# Reshaping a nanobody against a bacterial metallopeptidase family protein

The starting design is a 118-residue nanobody, modelled against a bacterial metallopeptidase family protein at a site spanning helices, an exposed strand and a hydrophobic loop. All structures and binding changes here are computational predictions, not experimental observations.

Target: MIISRSVFERLVVQALDDLPEEFLAALDNVDVVIEREPTREQRLAAGVGGGTLFGLYEGVPQTEREGYGFVLPDKITIFKGPIMRYARTHAEIREIVRDTVIHELAHHFGISDERLRELGRY

Starting design: QVQLQESGGGLVQPGGSLRLSCAASGFPFVLFRMSWVRQAPGEGREWVSSISRRGRNKYYADSVKGRFTIARDNVKNTLYLLMDSLKSDDTAVYYCARPEDDSGGYSWGQGTQVTVSS

This is the structural model for those sequences.
């Protein structure tokens, strides 16, 4: 599927607006970044090898933040290329983005798979 | 492409007020936390303030707490810095900053000059 970057960005915003409130609150201090493809380093960090990577949570370690005047945010990167190769409709793009963000936040903040099934089954 | 355009700077007396604006385009503004940084002559860039994506959390450097207020308008894609009780030490070029997509650094605007002089 091929869509413009601006259309993809709108679908991402729409997917985030539909998140359960606890994930919206967790996401408030986390940047959402859109990239075309994961880098080799991102794929290694995610442990996917040659597999598909739809998104990735990346945090700045606390020790690296000391001594700077800046506060670097954590981020979730959404990978447009992998998502568009998999999805067939705009609704599927929104669903993949939603599920990816929920999964990445839950993994980072330690939310159990059982809790995720209760929330994610909608 | 990312575009950030700061405005609202000027010459002001100590104790005065200014409102800085940053017009953002070329990226989905609501997806990013935003920051103000400043650079005085001969100095490195100093973080001033940051605001979360939806504006629920606001952060300030100790040097500006209680005097500056950060705000954002996600409908107009605009970041603000309301500066009160200005001091000569606040003289600097003020930059609107957005985290970079690719490298972990920041994108900057061209800056707006604030001069506090008696």
């Amino acid at each position: 599927m091929i869509i413009s970057r601006s259309v993809f960005e709108r679908l991402v915003v729409q997917a985030l607006d539909d998140l359960p409130e606890e994930f919206l609150a967790a996401l408030d201090n986390v940047d959402v970044v859109i990239e075309r493809e994961p880098t080799r380093e991102q794929r290694l960090a995610a442990g996917v090898g040659g597999g598909t990577l739809f998104g990735l949570y990346e945090g700045v370690p606390q020790t690296e933040r000391e001594g700077y005047g800046f506060v670097l945010p954590d981020k979730i990167t959404i990978f447009k290329g992998p998502i568009m190769r998999y999805a067939r409709t705009h609704a599927e793009i929104r669903e993949i983005v939603r599920d990816t963000v929920i999964h990445e936040l839950a993994h980072h903040f330690g939310i159990s798979d059982e809790r995720l099934r209760e929330l994610g089954r909608y | 492409q990312v575009q950030l355009q700061e405005s609202g700077g000027g010459l002001v007396q100590p104790g005065g007020s200014l409102r800085l604006s940053c017009a953002a385009s070329g990226f989905p503004f609501v997806l990013f936390r935003m920051s103000w940084v400043r650079q005085a002559p001969g100095e490195g860039r100093e973080w001033v303030s940051s605001i979360s994506r939806r504006g629920r959390n606001k952060y300030y450097a100790d040097s500006v707490k209680g005097r500056f207020t950060i705000a954002r308008d996600n409908v107009k894609n605009t970041l603000y810095l309301l500066m009160d009780s200005l001091k000569s030490d606040d003289t600097a070029v003020y930059y609107c900053a957005r985290p970079e997509d690719d490298s972990g650094g920041y994108s900057w605007g061209q800056g707006t000059q604030v001069t506090v002089s008696s």

Numbering is sequential along each chain and follows no antibody scheme.

In CDR1, binder Leu31 rests against target Val13 and pairs its backbone with target Val32. CDR2 gathers around target Asp28, with binder Arg56 forming a salt bridge to target Glu21. CDR3 and the framework cover the target loop from Gly69 to Pro73. This design is the first lead.

## 1. Arg54→Tyr

The replacement Arg54→Tyr in CDR2 ranks lower than the current lead. The arginine lies against target Leu24, and its backbone hydrogen-bonds to target Asp28. The variant cannot be placed reliably, but losing a positive charge near an acidic surface may be the cost.

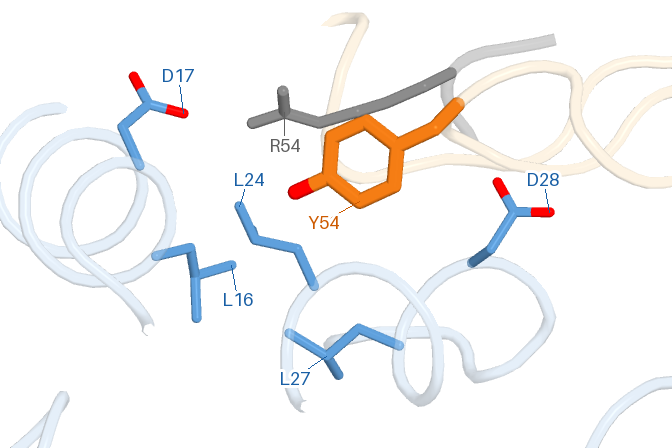
Arg54→Tyr near target Asp17, Leu24 and Asp28, with the old side chain gray, the new one orange and target residues blue. Only one of the repeated predictions is pictured each time, with dashes for its possible hydrogen bonds; the text goes by what most predictions agree on, which may be fewer bonds.

## 2. Phe32→Tyr and Tyr59→Met

Together, Phe32→Tyr and Tyr59→Met rank lower. In the current lead, Phe32 of CDR1 only grazes the target strand from Asp31 to Val33, while Tyr59 of CDR2 hydrogen-bonds to target Asn29. Methionine lacks tyrosine's hydroxyl, but the new arrangement is uncertain and neither replacement can be singled out.

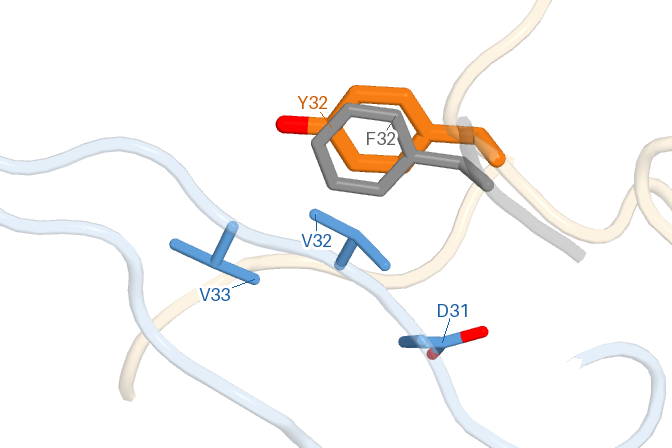
Phe32→Tyr beside target Asp31, Val32 and Val33.

## 3. Arg33→Leu and Arg53→Phe

The variant with Arg33→Leu and Arg53→Phe ranks lower. Arg33 in CDR1 contacts target Asp31 and Pro73, and Arg53 in CDR2 hydrogen-bonds to the backbone of target Leu27 and Asp28. Both positive charges go, though without a dependable structure the cause stays open.

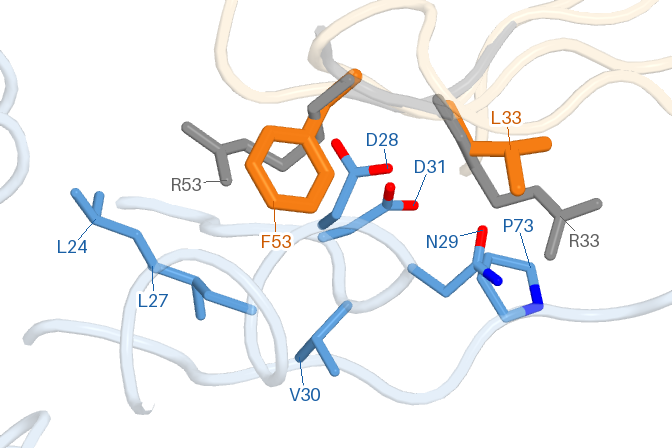
Arg33→Leu and Arg53→Phe laid onto the earlier design's pose, near target Leu27, Asp28, Asp31 and Pro73.

## 4. Arg54→Asn and Tyr59→Ile

Combining Arg54→Asn with Tyr59→Ile lowers the ranking. It removes the CDR2 side chains that meet target Leu24 and Asn29. The shorter replacements may not reach as far, but their contacts are unresolved.

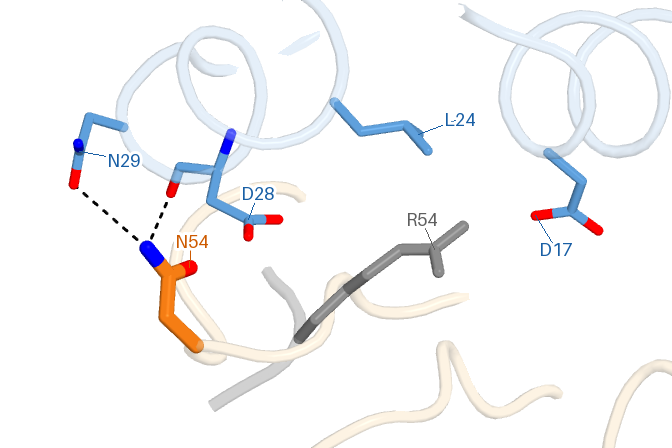
Arg54→Asn near target Asp17, Leu24 and Asp28.

## 5. Pro28→Ile and Arg53→Thr

With Pro28→Ile and Arg53→Thr, the variant ranks about level with the current lead, which stays. Binder Pro28 in CDR1 touches target Glu9, and binder Arg53 leans on target Leu27. The variant's placement is too uncertain to explain the tie.

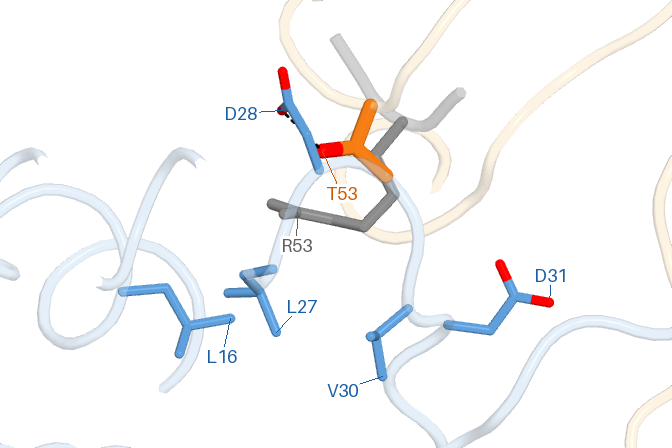
Arg53→Thr near target Leu27, Asp28 and Val30.

## 6. Phe32→Ala

Phe32→Ala alone ranks lower. The ring makes little contact with the target strand, and no reliable geometry emerges for alanine. One possibility is that phenylalanine supports the shape of CDR1.

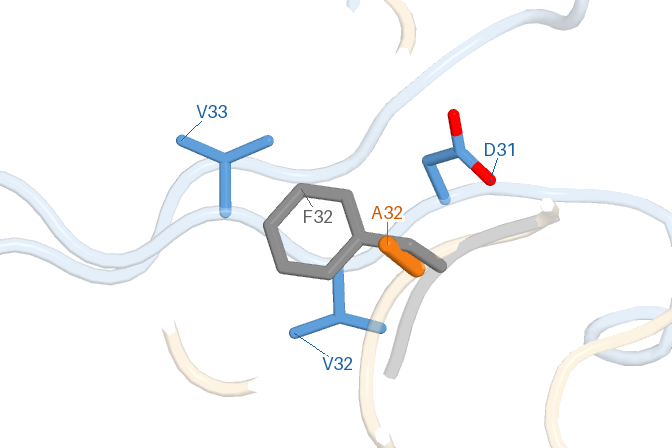
Phe32→Ala beside target Asp31, Val32 and Val33.

## 7. Arg33→Met and Asp101→Ser

Arg33→Met with Asp101→Ser leaves the ranking essentially unchanged, and the pair is not kept. Methionine preserves the backbone hydrogen bond to target Asp31 and the contact with target Pro73. In CDR3, serine still touches target Val33 and adds a backbone hydrogen bond to target Lys75, to no evident net benefit.

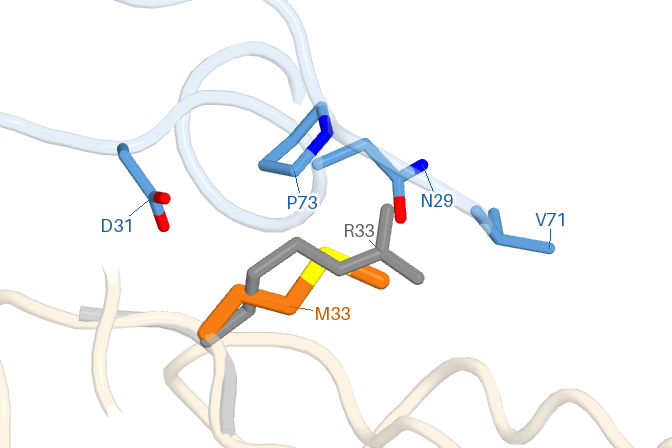
Arg33→Met among target Asn29, Asp31, Val71 and Pro73.

## 8. Arg54→Lys and Pro99→Tyr

The pair Arg54→Lys and Pro99→Tyr ranks far higher and becomes the current lead. Lysine trades arginine's contacts with target Leu24 and Asp28 for a salt bridge to target Asp17. In CDR3, tyrosine meets target Pro73 as proline does, but offers a broader surface.

Elsewhere, binder Arg33 gains hydrogen bonds to the backbone of target Asn29 and Asp74, and binder Asp101 leaves target Val33 for a salt bridge with target Lys75. Either replacement, or both, could drive the gain.

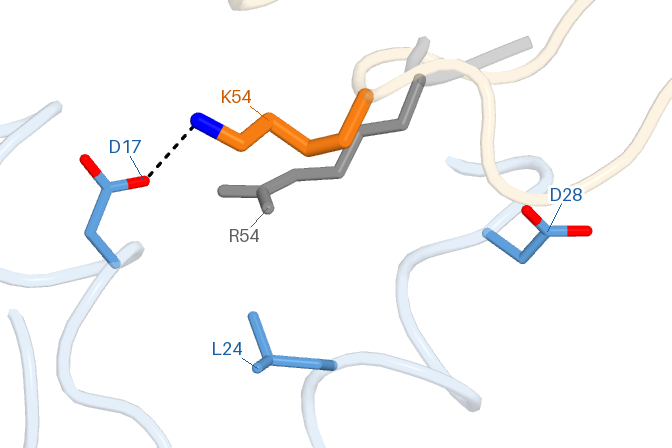
Arg54→Lys near target Asp17, Leu24 and Asp28.

## 9. Leu31→Phe

Leu31→Phe ranks about the same as the current lead and is set aside. The ring keeps leucine's contacts with target Val13 and Val32 and extends to target Val12 and Ile34. Losses may offset this: binder Val30 leaves target Val13, and binder Arg33 loses its bond to target Asp74.

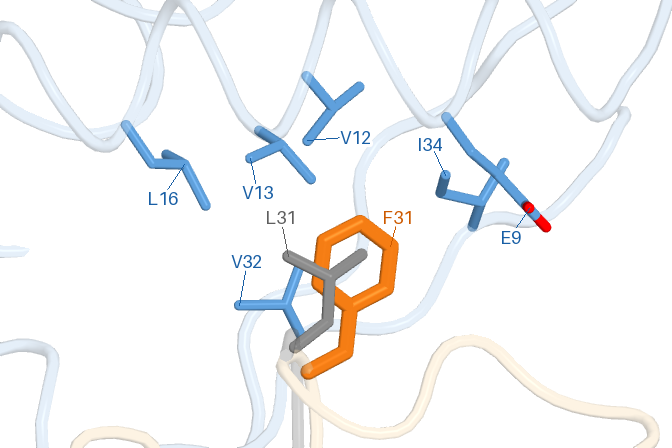
Leu31→Phe among target Val12, Val13, Val32 and Ile34.

## 10. Leu31→Phe and Asp101→Ser

Paired with Asp101→Ser, Leu31→Phe ranks higher, and both are carried forward. Phenylalanine again covers the wider hydrophobic patch. Serine hydrogen-bonds to target Lys75 and removes a negative charge near target Glu35, while binder Asp102 takes over the salt bridge to that lysine.

Since Leu31→Phe alone is neutral, serine appears to make the difference in this setting, perhaps by easing repulsion.

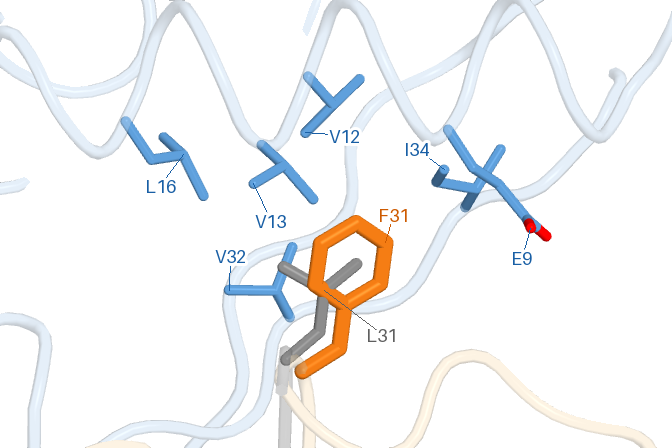
Leu31→Phe with target Val12, Val13, Leu16, Val32 and Ile34.

## 11. Lys54→Tyr

The ranking falls with Lys54→Tyr. The backbone hydrogen bond to target Asp28, present in the current lead, survives, but the salt bridge to target Asp17 disappears. That lost charge pair is a likely cause.

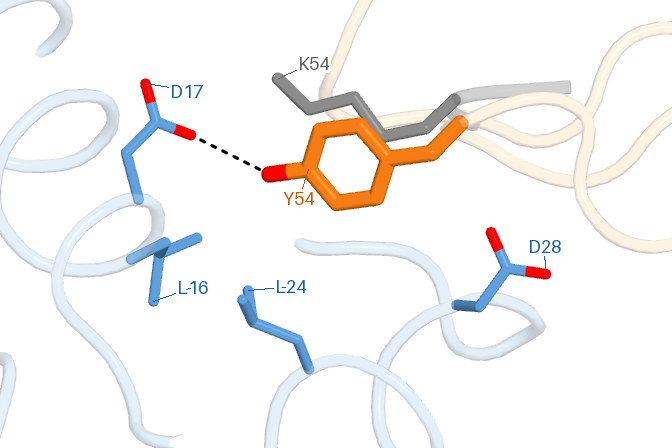
Lys54→Tyr near target Asp17, Leu24 and Asp28.

## 12. Arg33→Val and Ser101→Glu

Arg33→Val plus Ser101→Glu ranks far lower. Valine touches target Asn29 and Pro73 but gives up arginine's salt bridge to target Asp31 and its bonds to the backbone of target Asn29, Leu72 and Asp74. Glutamate pairs with target Lys75 at the expense of binder Asp102, returning negative charge to an acidic neighbourhood. Either change may contribute.

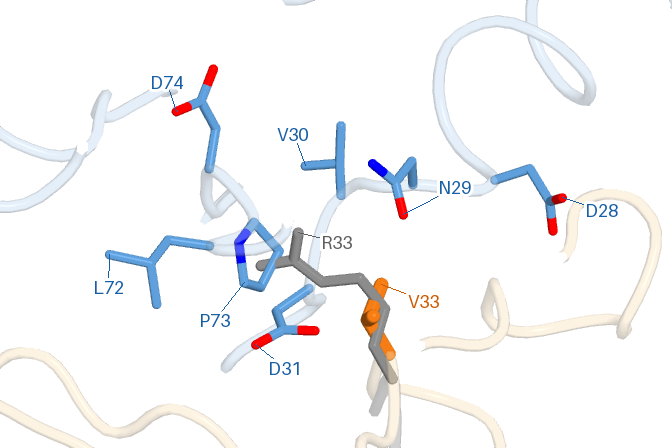
Arg33→Val among target Asn29, Asp31, Leu72, Pro73 and Asp74.

## 13. Tyr99→Phe and Asp102→Asn

The CDR3 replacements Tyr99→Phe and Asp102→Asn rank lower. Phenylalanine touches target Val60 and Leu72 as well as Pro73, and asparagine hydrogen-bonds to target Glu35 and Lys75. These additions may not repay the lost salt bridge to target Lys75 and the lost bond between binder Tyr59 and target Asn29.

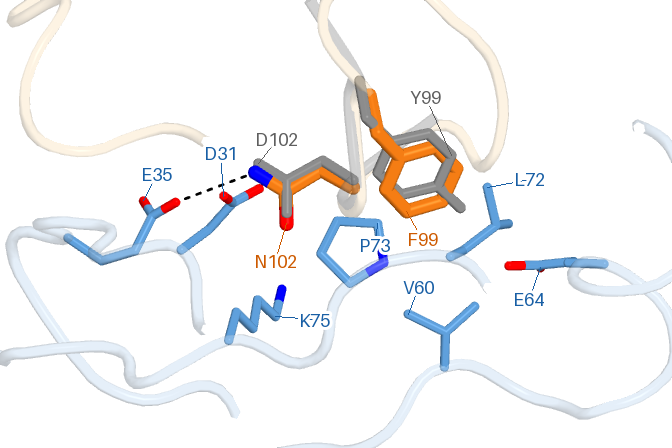
Tyr99→Phe and Asp102→Asn near target Glu35, Val60, Leu72, Pro73 and Lys75.

## 14. Phe32→Asp and Tyr99→Ile

A variant carrying Phe32→Asp and Tyr99→Ile ranks far lower. It removes the rings resting on target Asp31, Val33 and Pro73, and yields no trustworthy placement. Repulsion from target Asp31 and reduced aromatic packing are both plausible.

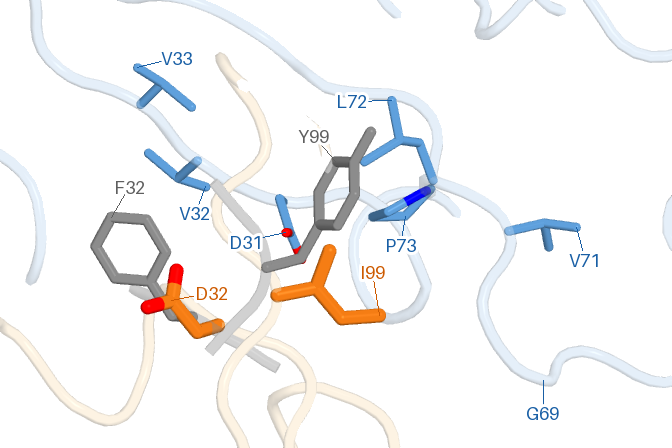
Phe32→Asp and Tyr99→Ile near target Asp31, Val33, Leu72 and Pro73.

## 15. Arg33→Met and Tyr106→Phe

Arg33→Met with Tyr106→Phe ranks higher and takes over as the current lead. Methionine gives up arginine's polar side-chain contacts but keeps the backbone bond to target Asp31 and settles against target Val71 and Pro73. In CDR3, phenylalanine reaches target Leu72, whereas the tyrosine has no steady partner. Binder Tyr59 also gains target Val71, suggesting that the pair improves hydrophobic coverage of this loop.

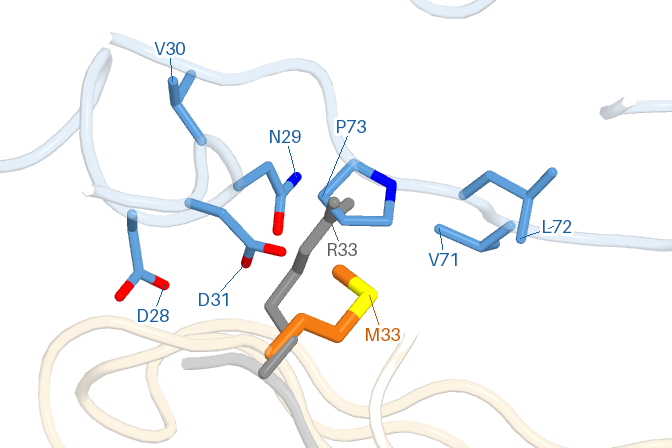
Arg33→Met beside target Asn29, Asp31, Val71 and Pro73.

## 16. Pro28→Val

Pro28→Val moves the design higher and is kept. Both side chains touch target Glu9. Farther away, binder Arg56 gains contact with target Ala25, and binder Asn57 loses its hydrogen bond to target Asp28. These contacts do not clearly explain the gain.

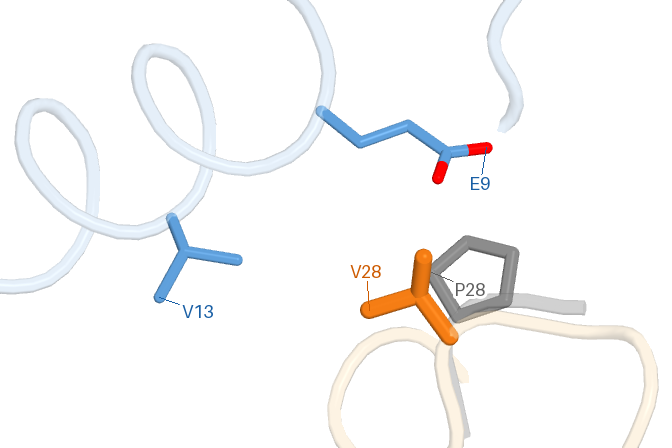
Pro28→Val near target Glu9 and Val13.

## 17. Phe31→His

Phe31→His ranks far lower than the current lead. Histidine keeps the backbone pairing with target Val32 and still touches target Val12 and Val13, but no longer reaches target Ile34. Burying a polar ring in this hydrophobic patch is probably costly.

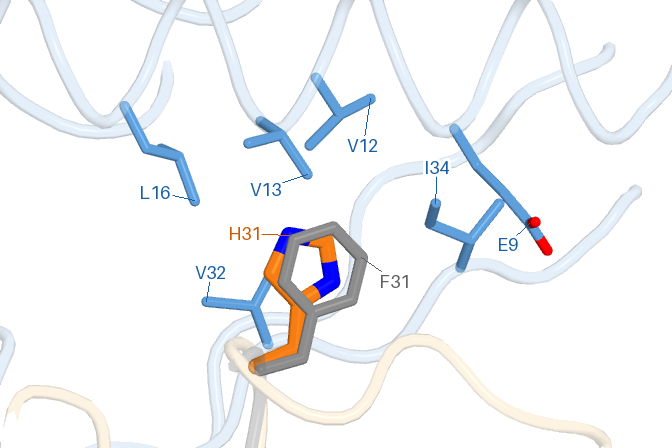
Phe31→His among target Val12, Val13, Val32 and Ile34.

## The final design and what the target wants

The best design is variant 16, which ranks far higher than the start and has a confidently predicted interface. It carries Pro28→Val, Leu31→Phe, Arg33→Met, Arg54→Lys, Pro99→Tyr, Asp101→Ser and Tyr106→Phe.

Final design: QVQLQESGGGLVQPGGSLRLSCAASGFVFVFFMMSWVRQAPGEGREWVSSISRKGRNKYYADSVKGRFTIARDNVKNTLYLLMDSLKSDDTAVYYCARYESDSGGFSWGQGTQVTVSS

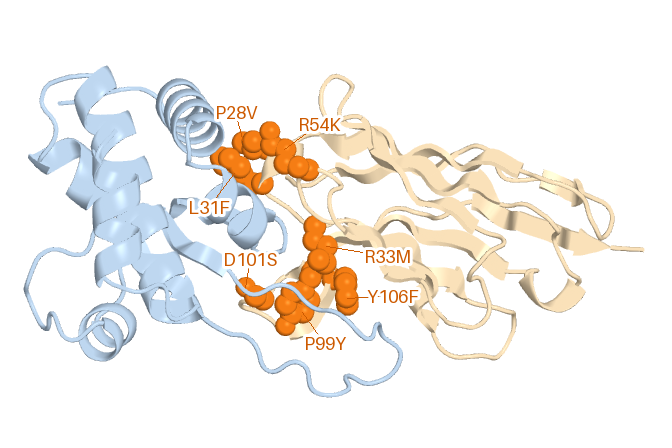
The final complex, with the target pale blue, the binder pale orange and side chains that differ from the start as orange spheres.

The predictions favor hydrophobic coverage of two target surfaces. The patch around target Val13 and Val32 suits phenylalanine or leucine at binder position 31, anchored by backbone pairing. The target loop from Gly69 to Pro73 suits binder Met33, Tyr99 and Phe106 alongside the unchanged Trp47 and Tyr59, although those replacements are never tested alone. At binder position 28, valine is preferred to proline.

Around these surfaces, the predictions favor matched polar groups: binder Lys54 facing target Asp17, binder Arg56 facing target Glu21, CDR2 hydrogen bonds around target Asp28, and a small, neutral binder Ser101 beside target Lys75.

They disfavor histidine at binder position 31, tyrosine at 54 and loss of the ring at 32. Evidence from paired replacements also argues, less directly, against acidic side chains at binder positions 32 and 101, near the target's own negative charges.